Researcher: What surface does this 90-residue minibinder cover on its target, the copper chaperone PCu(A)C?

Target: MIGALLIACATAASAGQGLTLSNPRMRMVIPSRPAAGYFDLFNNSGTARELVGASSPACGTLMLHKSIDQGGIDRMVMAGSVPVPAHGRVSFAPGGYHMMCMTPTPELKVGNSVPVTLRFGDGGTLSASFPVRGATGK

Starting binder: MSREEEDRRLLARLDRLFRSIVANANPPFSQYIYLIEFVEVLQDFFDRLGRVPEEVLRIAERRVRKLEEVNPEIYRELMAVLEEIRRRSR

Structure prediction before any mutation:
Amino acid sequence: MIGALLIACATAASAGQGLTLSNPRMRMVIPSRPAAGYFDLFNNSGTARELVGASSPACGTLMLHKSIDQGGIDRMVMAGSVPVPAHGRVSFAPGGYHMMCMTPTPELKVGNSVPVTLRFGDGGTLSASFPVRGATGK
Amino acid sequence: MSREEEDRRLLARLDRLFRSIVANANPPFSQYIYLIEFVEVLQDFFDRLGRVPEEVLRIAERRVRKLEEVNPEIYRELMAVLEEIRRRSR
């Protein structure tokens, strides 16, 4: 078990081009309904990147979205591309950017981890294992 | 920030998120992100206090009950989530 936990901790992997992904998680509050994906991404390189998509075998589609303030309420809009500036960071967290997992498979369930692949405008990808957390954060 | 100020901010966020669930019914899948965030505010209480206070749960339930006629499916699903959180808070 210790070795498996160490491997799971190493799943916050970088793309080898100066990107570091941390705090990955899928939040599934209602089973079989759309879930949210969150993470932090740090670009430790001098080259700006653009996150342009995401996918997972646990999702029919995995879409990038952003919440905007519209008259004192939140409104979801599509995020076509998400800039990750040189030496900068972007956060996918409640109230901001998120991934939305549509049509989840049974593999997306609390207690599992599911693979997620992020795609960048230059054709590069970054894959990580996202633990699935439920309504109580476990 | 004091504990009382943090609690007031979280409760204000809970109310905003409920209004956001209602406002995002078209397309319906948009409601689920704000539903998830609504539940996450309750988790913030749980993380800090080891439980969600009964007063906070009653406030959350009062908001969710307003969904019963508007979106009965989400109402039932979210009430079940609140019951699980209450069970975990005992």

Modeller: It covers strands and loops where methionines and other nonpolar residues lie among arginines and aspartates. All structures and binding outcomes here are computed, with none measured experimentally. Each variant is compared with the template, the best design so far.

Researcher: Does I33D, in the binder's second helix, bind more tightly than the start?

Modeller: No, far less tightly, by prediction. Isoleucine rests against target A36, H98 and M100. Aspartate hydrogen-bonds to target H65 and H98, but that probably cannot repay burying a charge beside methionines.

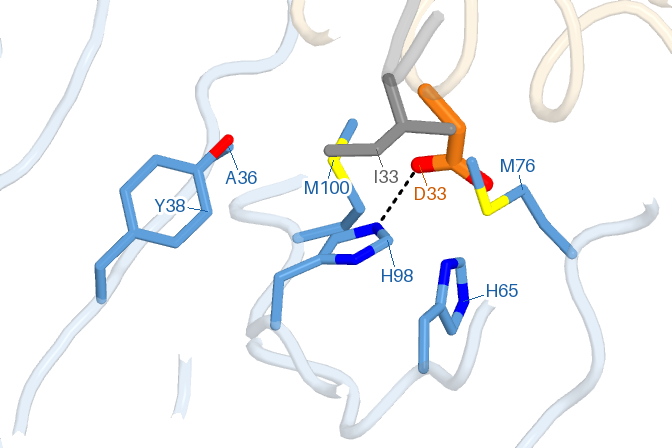
I33D, with the old side chain gray, the new one orange, and target residues including A36, H65, H98 and M100 blue. Throughout, dashed lines are the polar contacts of just the one model drawn; some don't hold up in repeat predictions, and the text doesn't count them.

Researcher: Does E73D, in helix four, compromise binding?

Modeller: No, it is predicted to match the template, which stays. The shorter acid hardly reaches target R33, so the lost salt bridge seems dispensable.

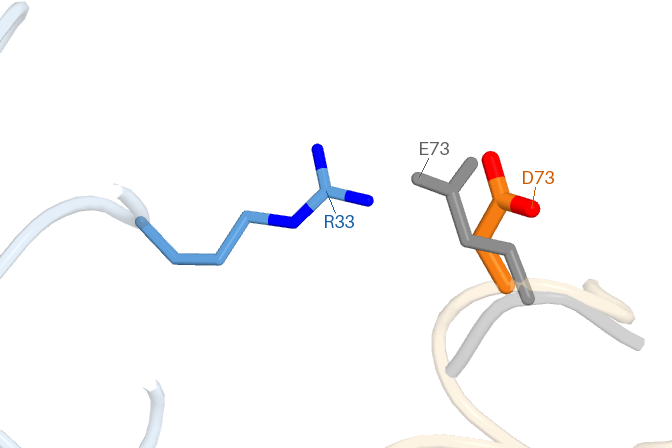
E73D with target R33.

Researcher: Take F29N, N71Q, I85V and R88L together: does binding drop?

Modeller: Yes, predicted binding drops. In helix two, F29 touches target M63, M76, M100 and M102; asparagine keeps only M102. In helix four, R88L loses a hydrogen bond to target T136. The other positions make no lasting contact, and no mutation can be blamed individually.

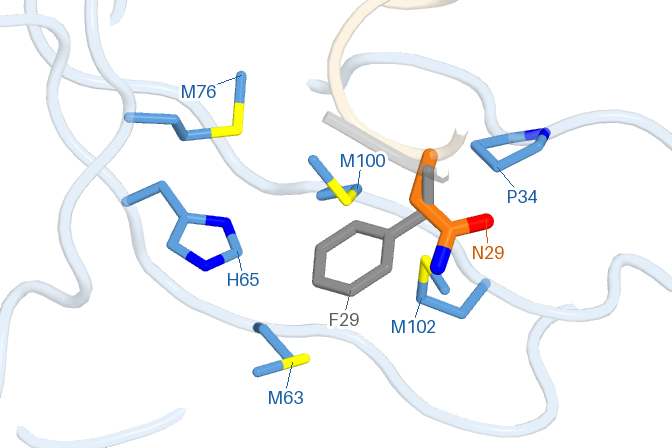
F29N with target M63, M76, M100 and M102.

Researcher: With D15E, Y34P, E37D and Q43Y, would the binder hold more firmly?

Modeller: No, far less firmly in the prediction, which cannot place it reliably. The template's Y34 hydrogen-bonds to target S67 and the M76 backbone. Proline removes that side chain and may distort helix two, though the other mutations could contribute.

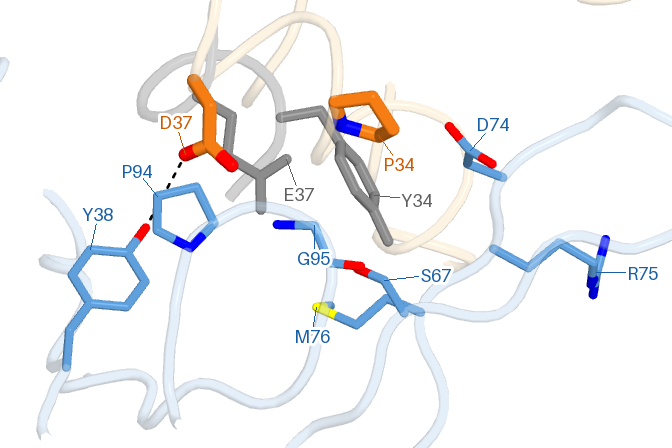
E37D and Y34P with target Y38, S67, M76 and P94.

Researcher: Does E37R, in helix two, bind more tightly?

Modeller: No, it is predicted to bind less tightly. Glutamate touches target P94 and bonds to the G95 backbone, but lies near negatively charged D74. Arginine instead pairs with target D74 and bonds to S67. That looks favorable, so the contacts leave the decline unexplained.

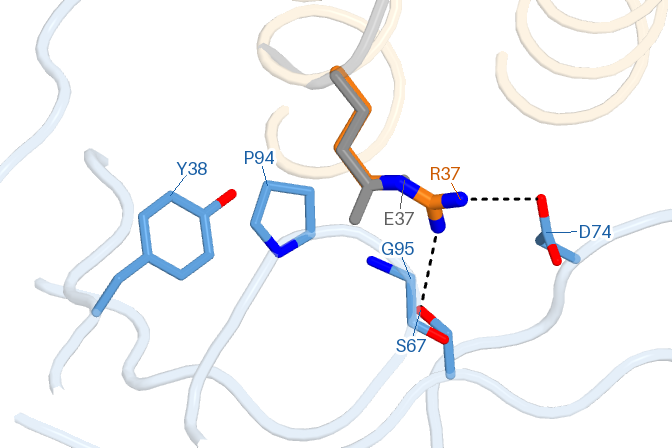
E37R with target S67, D74, P94 and G95.

Researcher: Do R19H, F29V, V39M and E40W compromise binding?

Modeller: Yes, modelled binding suffers. Binder V29 loses most of the methionine contacts, H19 loses a hydrogen bond to the target G72 backbone, and W40 trades a salt bridge with target R27 for wider packing. Binder M39 keeps the same partners. Their separate costs are unknown.

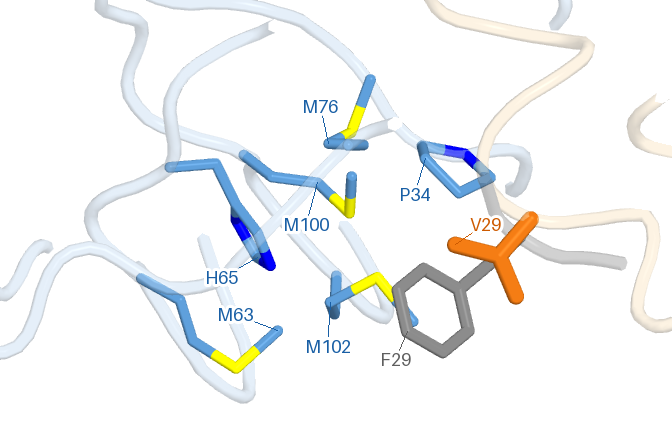
F29V with target P34, M63, M76, M100 and M102.

Researcher: Consider E40H, in helix two: does binding drop?

Modeller: No, predicted binding holds steady, and the template stays. Histidine hydrogen-bonds to target R27 and touches P94, perhaps offsetting the lost salt bridge.

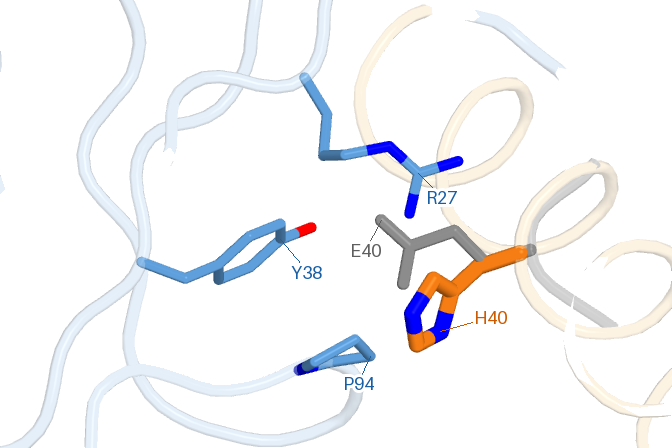
E40H with target R27, Y38 and P94.

Researcher: Would N24A give a firmer hold?

Modeller: No, a far weaker one is predicted. This asparagine, in the loop after helix one, hydrogen-bonds to the target D74 backbone. Alanine loses that bond, and binder R16 and Y34 change contacts, suggesting that asparagine positions this whole region.

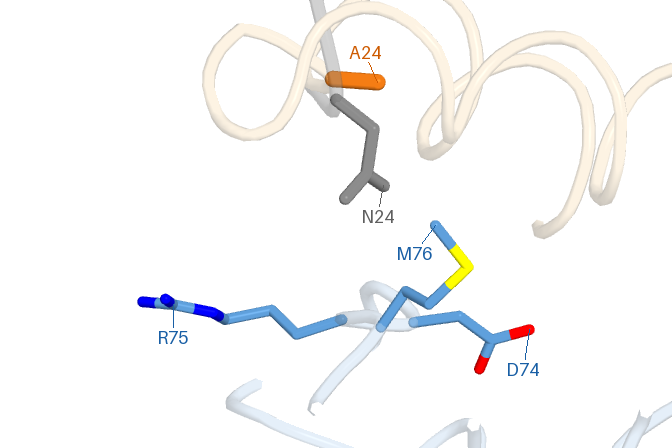
N24A with target D74, R75 and M76.

Researcher: Does the variant with F18V, F29D, L35M and Q43Y bind more tightly?

Modeller: Yes, it is predicted to, and it becomes the template. Binder D29 touches target P34 and M102, leaving the other methionines. Further along helix two, M35 keeps target V29 and I30, while Y43 lies against target A135 and T136, giving up glutamine's hydrogen bonds to the backbone. Binder position 18 remains out of contact. These contacts do not clearly explain the gain, and credit belongs to the set.

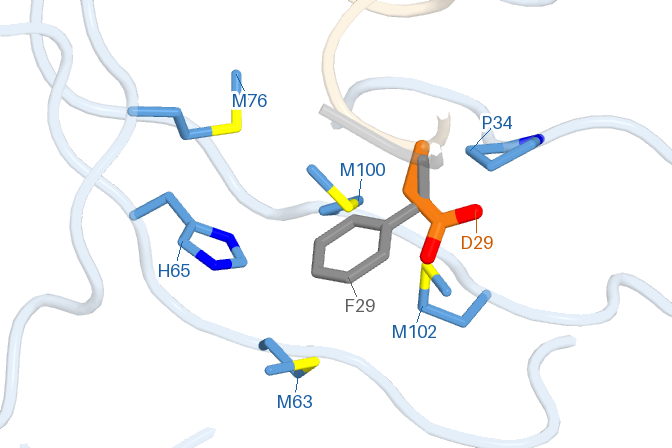
F29D with target P34, M63, M76, M100 and M102.

Researcher: Do Y32D, I33E, Y34W and I36E compromise this template?

Modeller: Yes, predicted binding falls sharply, with no dependable bound arrangement. In the template, Y32 covers target I30, R33 and P34, while both isoleucines meet target A36. Acids probably suit that largely nonpolar patch poorly, and Y34W also removes a hydroxyl.

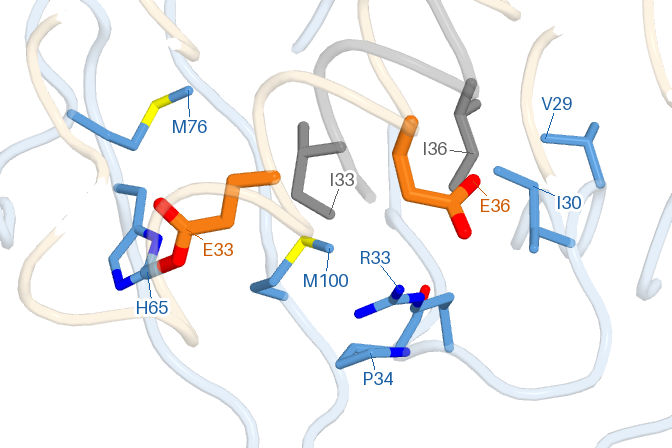
I33E and I36E with target V29, P34, M76 and M100.

Researcher: Judge I36T, E37K, E40K and E73D: does binding drop?

Modeller: Yes, steeply in the prediction, and the binder's placement is uncertain. Threonine may weaken packing against target V29, A35 and A36, and binder K40 may repel target R27, glutamate's former partner. Neither effect is isolated.

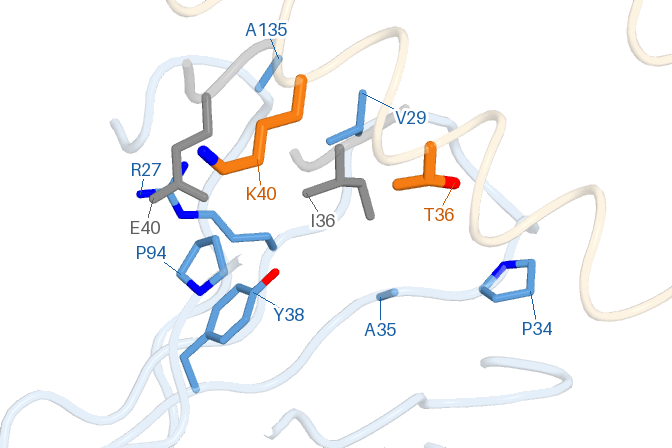
I36T and E40K with target R27, V29, A35 and Y38.

Researcher: Would the binder hold more firmly with E37Q?

Modeller: No, about as firmly, as modelled, so it is not kept. Glutamine still touches target P94. It removes the like charge near target D74 but loses the bond to G95, changes that may cancel.

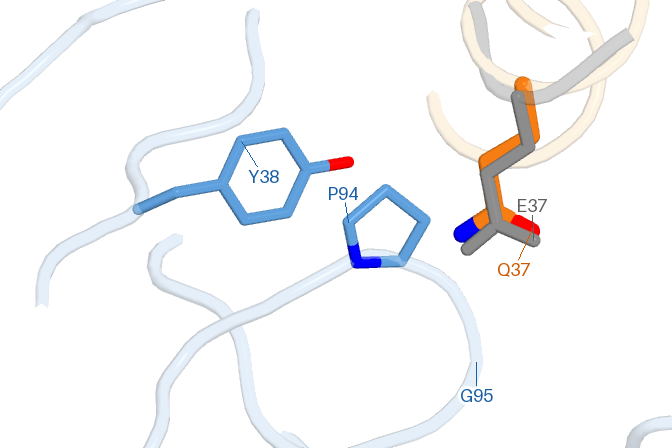
E37Q with target Y38, P94 and G95.

Researcher: Does R16L, in helix one, bind more tightly?

Modeller: No, about as tightly by prediction, and the template stays. Leucine retains only target I73, so arginine's salt bridges to target D69 and D74 seem to add little, perhaps because water competes for them.

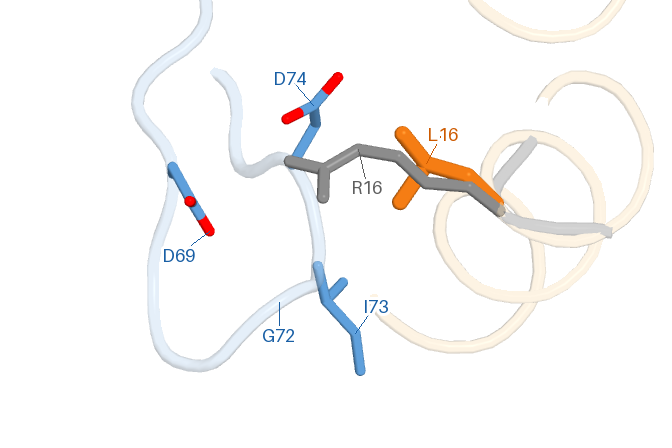
R16L with target D69, G72, I73 and D74.

Researcher: Does R63Y compromise binding?

Modeller: No, computed binding is comparable, and the template is unchanged. Neither side chain at this helix-three position steadily engages the target.

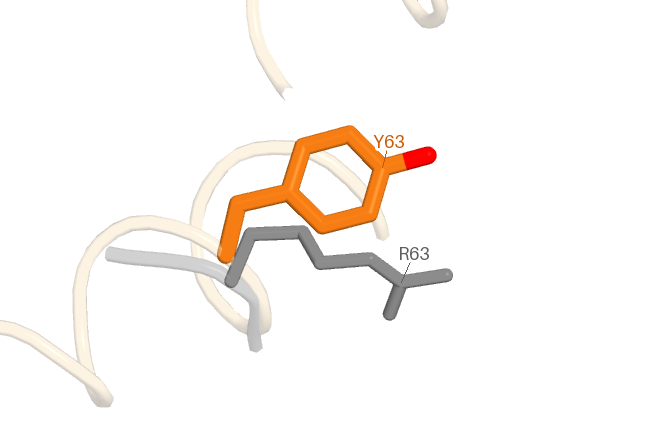
R63Y, with no target residue near enough to draw.

Researcher: With A25P, does binding drop?

Modeller: No, it is expected to hold steady, and alanine stays. Neither residue at this loop position makes lasting target contact, though contacts elsewhere come and go.

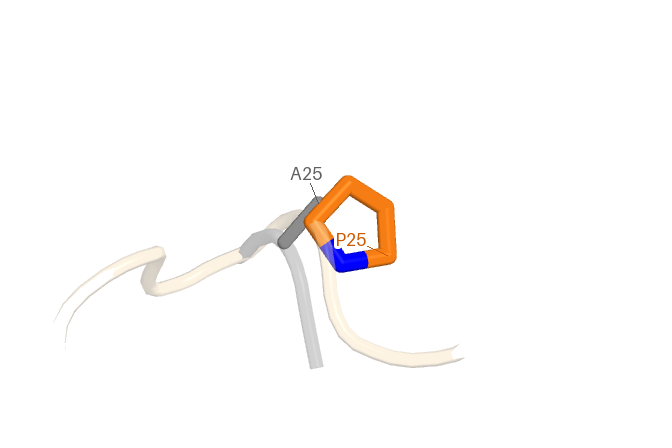
A25P, with no target residue near enough to draw.

Researcher: Would E37D alone give a firmer hold?

Modeller: Yes, a firmer one is predicted, and it joins the template. Aspartate keeps target P94, trades the G95 backbone bond for hydrogen bonds to target Y38 and H98, and no longer sits close to target D74. Its shorter reach probably places the charge better. Its earlier showing alongside Y34P illustrates how a group can hide a useful mutation, although the template also differs.

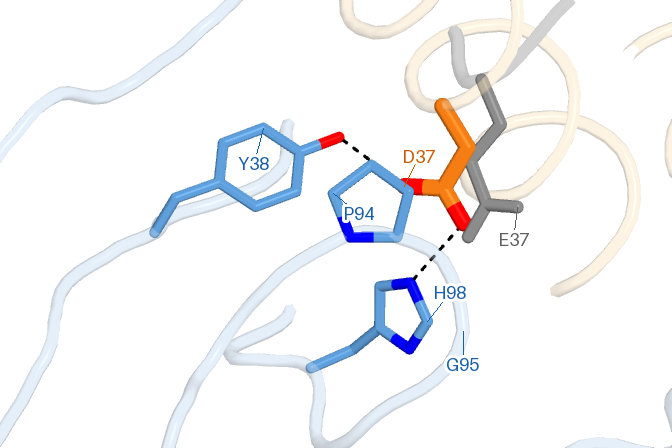
E37D with target Y38, P94, G95 and H98.

Researcher: Does L17Y, in helix one, bind more tightly?

Modeller: No, predicted binding is about the same, so leucine stays. Tyrosine reaches target P94 where leucine has no stable contact, without evident benefit.

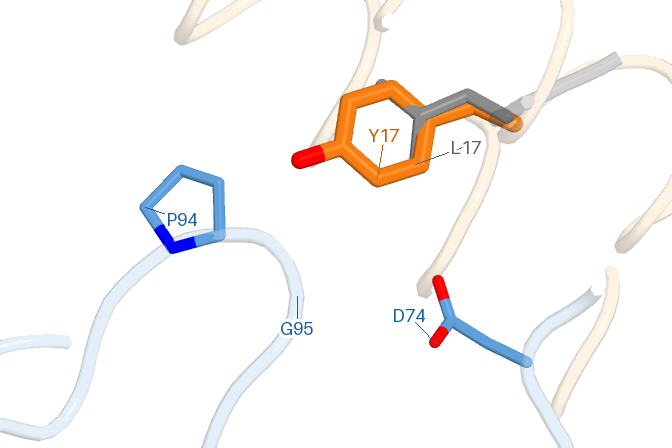
L17Y with target D74, P94 and G95.

Researcher: Which design comes out best?

Modeller: The one carrying F18V, F29D, L35M, E37D and Q43Y, with a confidently modelled interface and better predicted binding than the start.

Final binder: MSREEEDRRLLARLDRLVRSIVANANPPDSQYIYMIDFVEVLYDFFDRLGRVPEEVLRIAERRVRKLEEVNPEIYRELMAVLEEIRRRSR

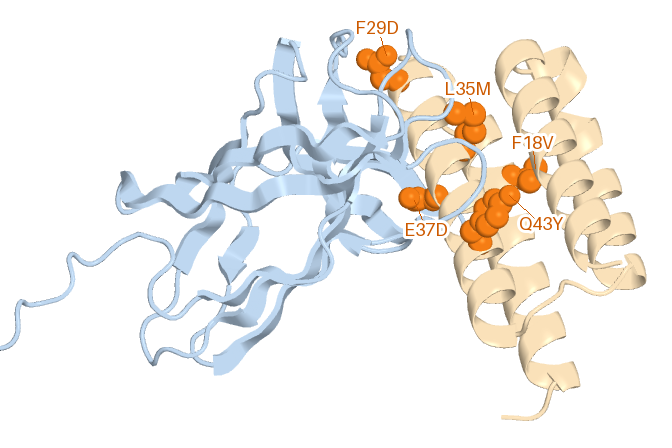
The final complex, with the target pale blue, the binder pale orange and the mutated side chains as orange spheres.

Researcher: What does this target want from a binder?

Modeller: The predictions favor a second helix with nonpolar I33 and I36 over target A36, flanked by the rings of binder Y32 and Y34. They also favor binder N24 bonding to the target backbone, and a short acid at binder 37 meeting target Y38 and H98. Single mutations support positions 24, 33 and 37; evidence for the rest comes from groups, and binder V18, D29, M35 and Y43 are favored only as a set.

The salt bridges from binder 16, 40 and 73 each appear replaceable. The predictions argue against aspartate at 33, alanine at 24 and arginine at 37, and, less certainly, against proline at 34 or further acids on the helix's nonpolar face.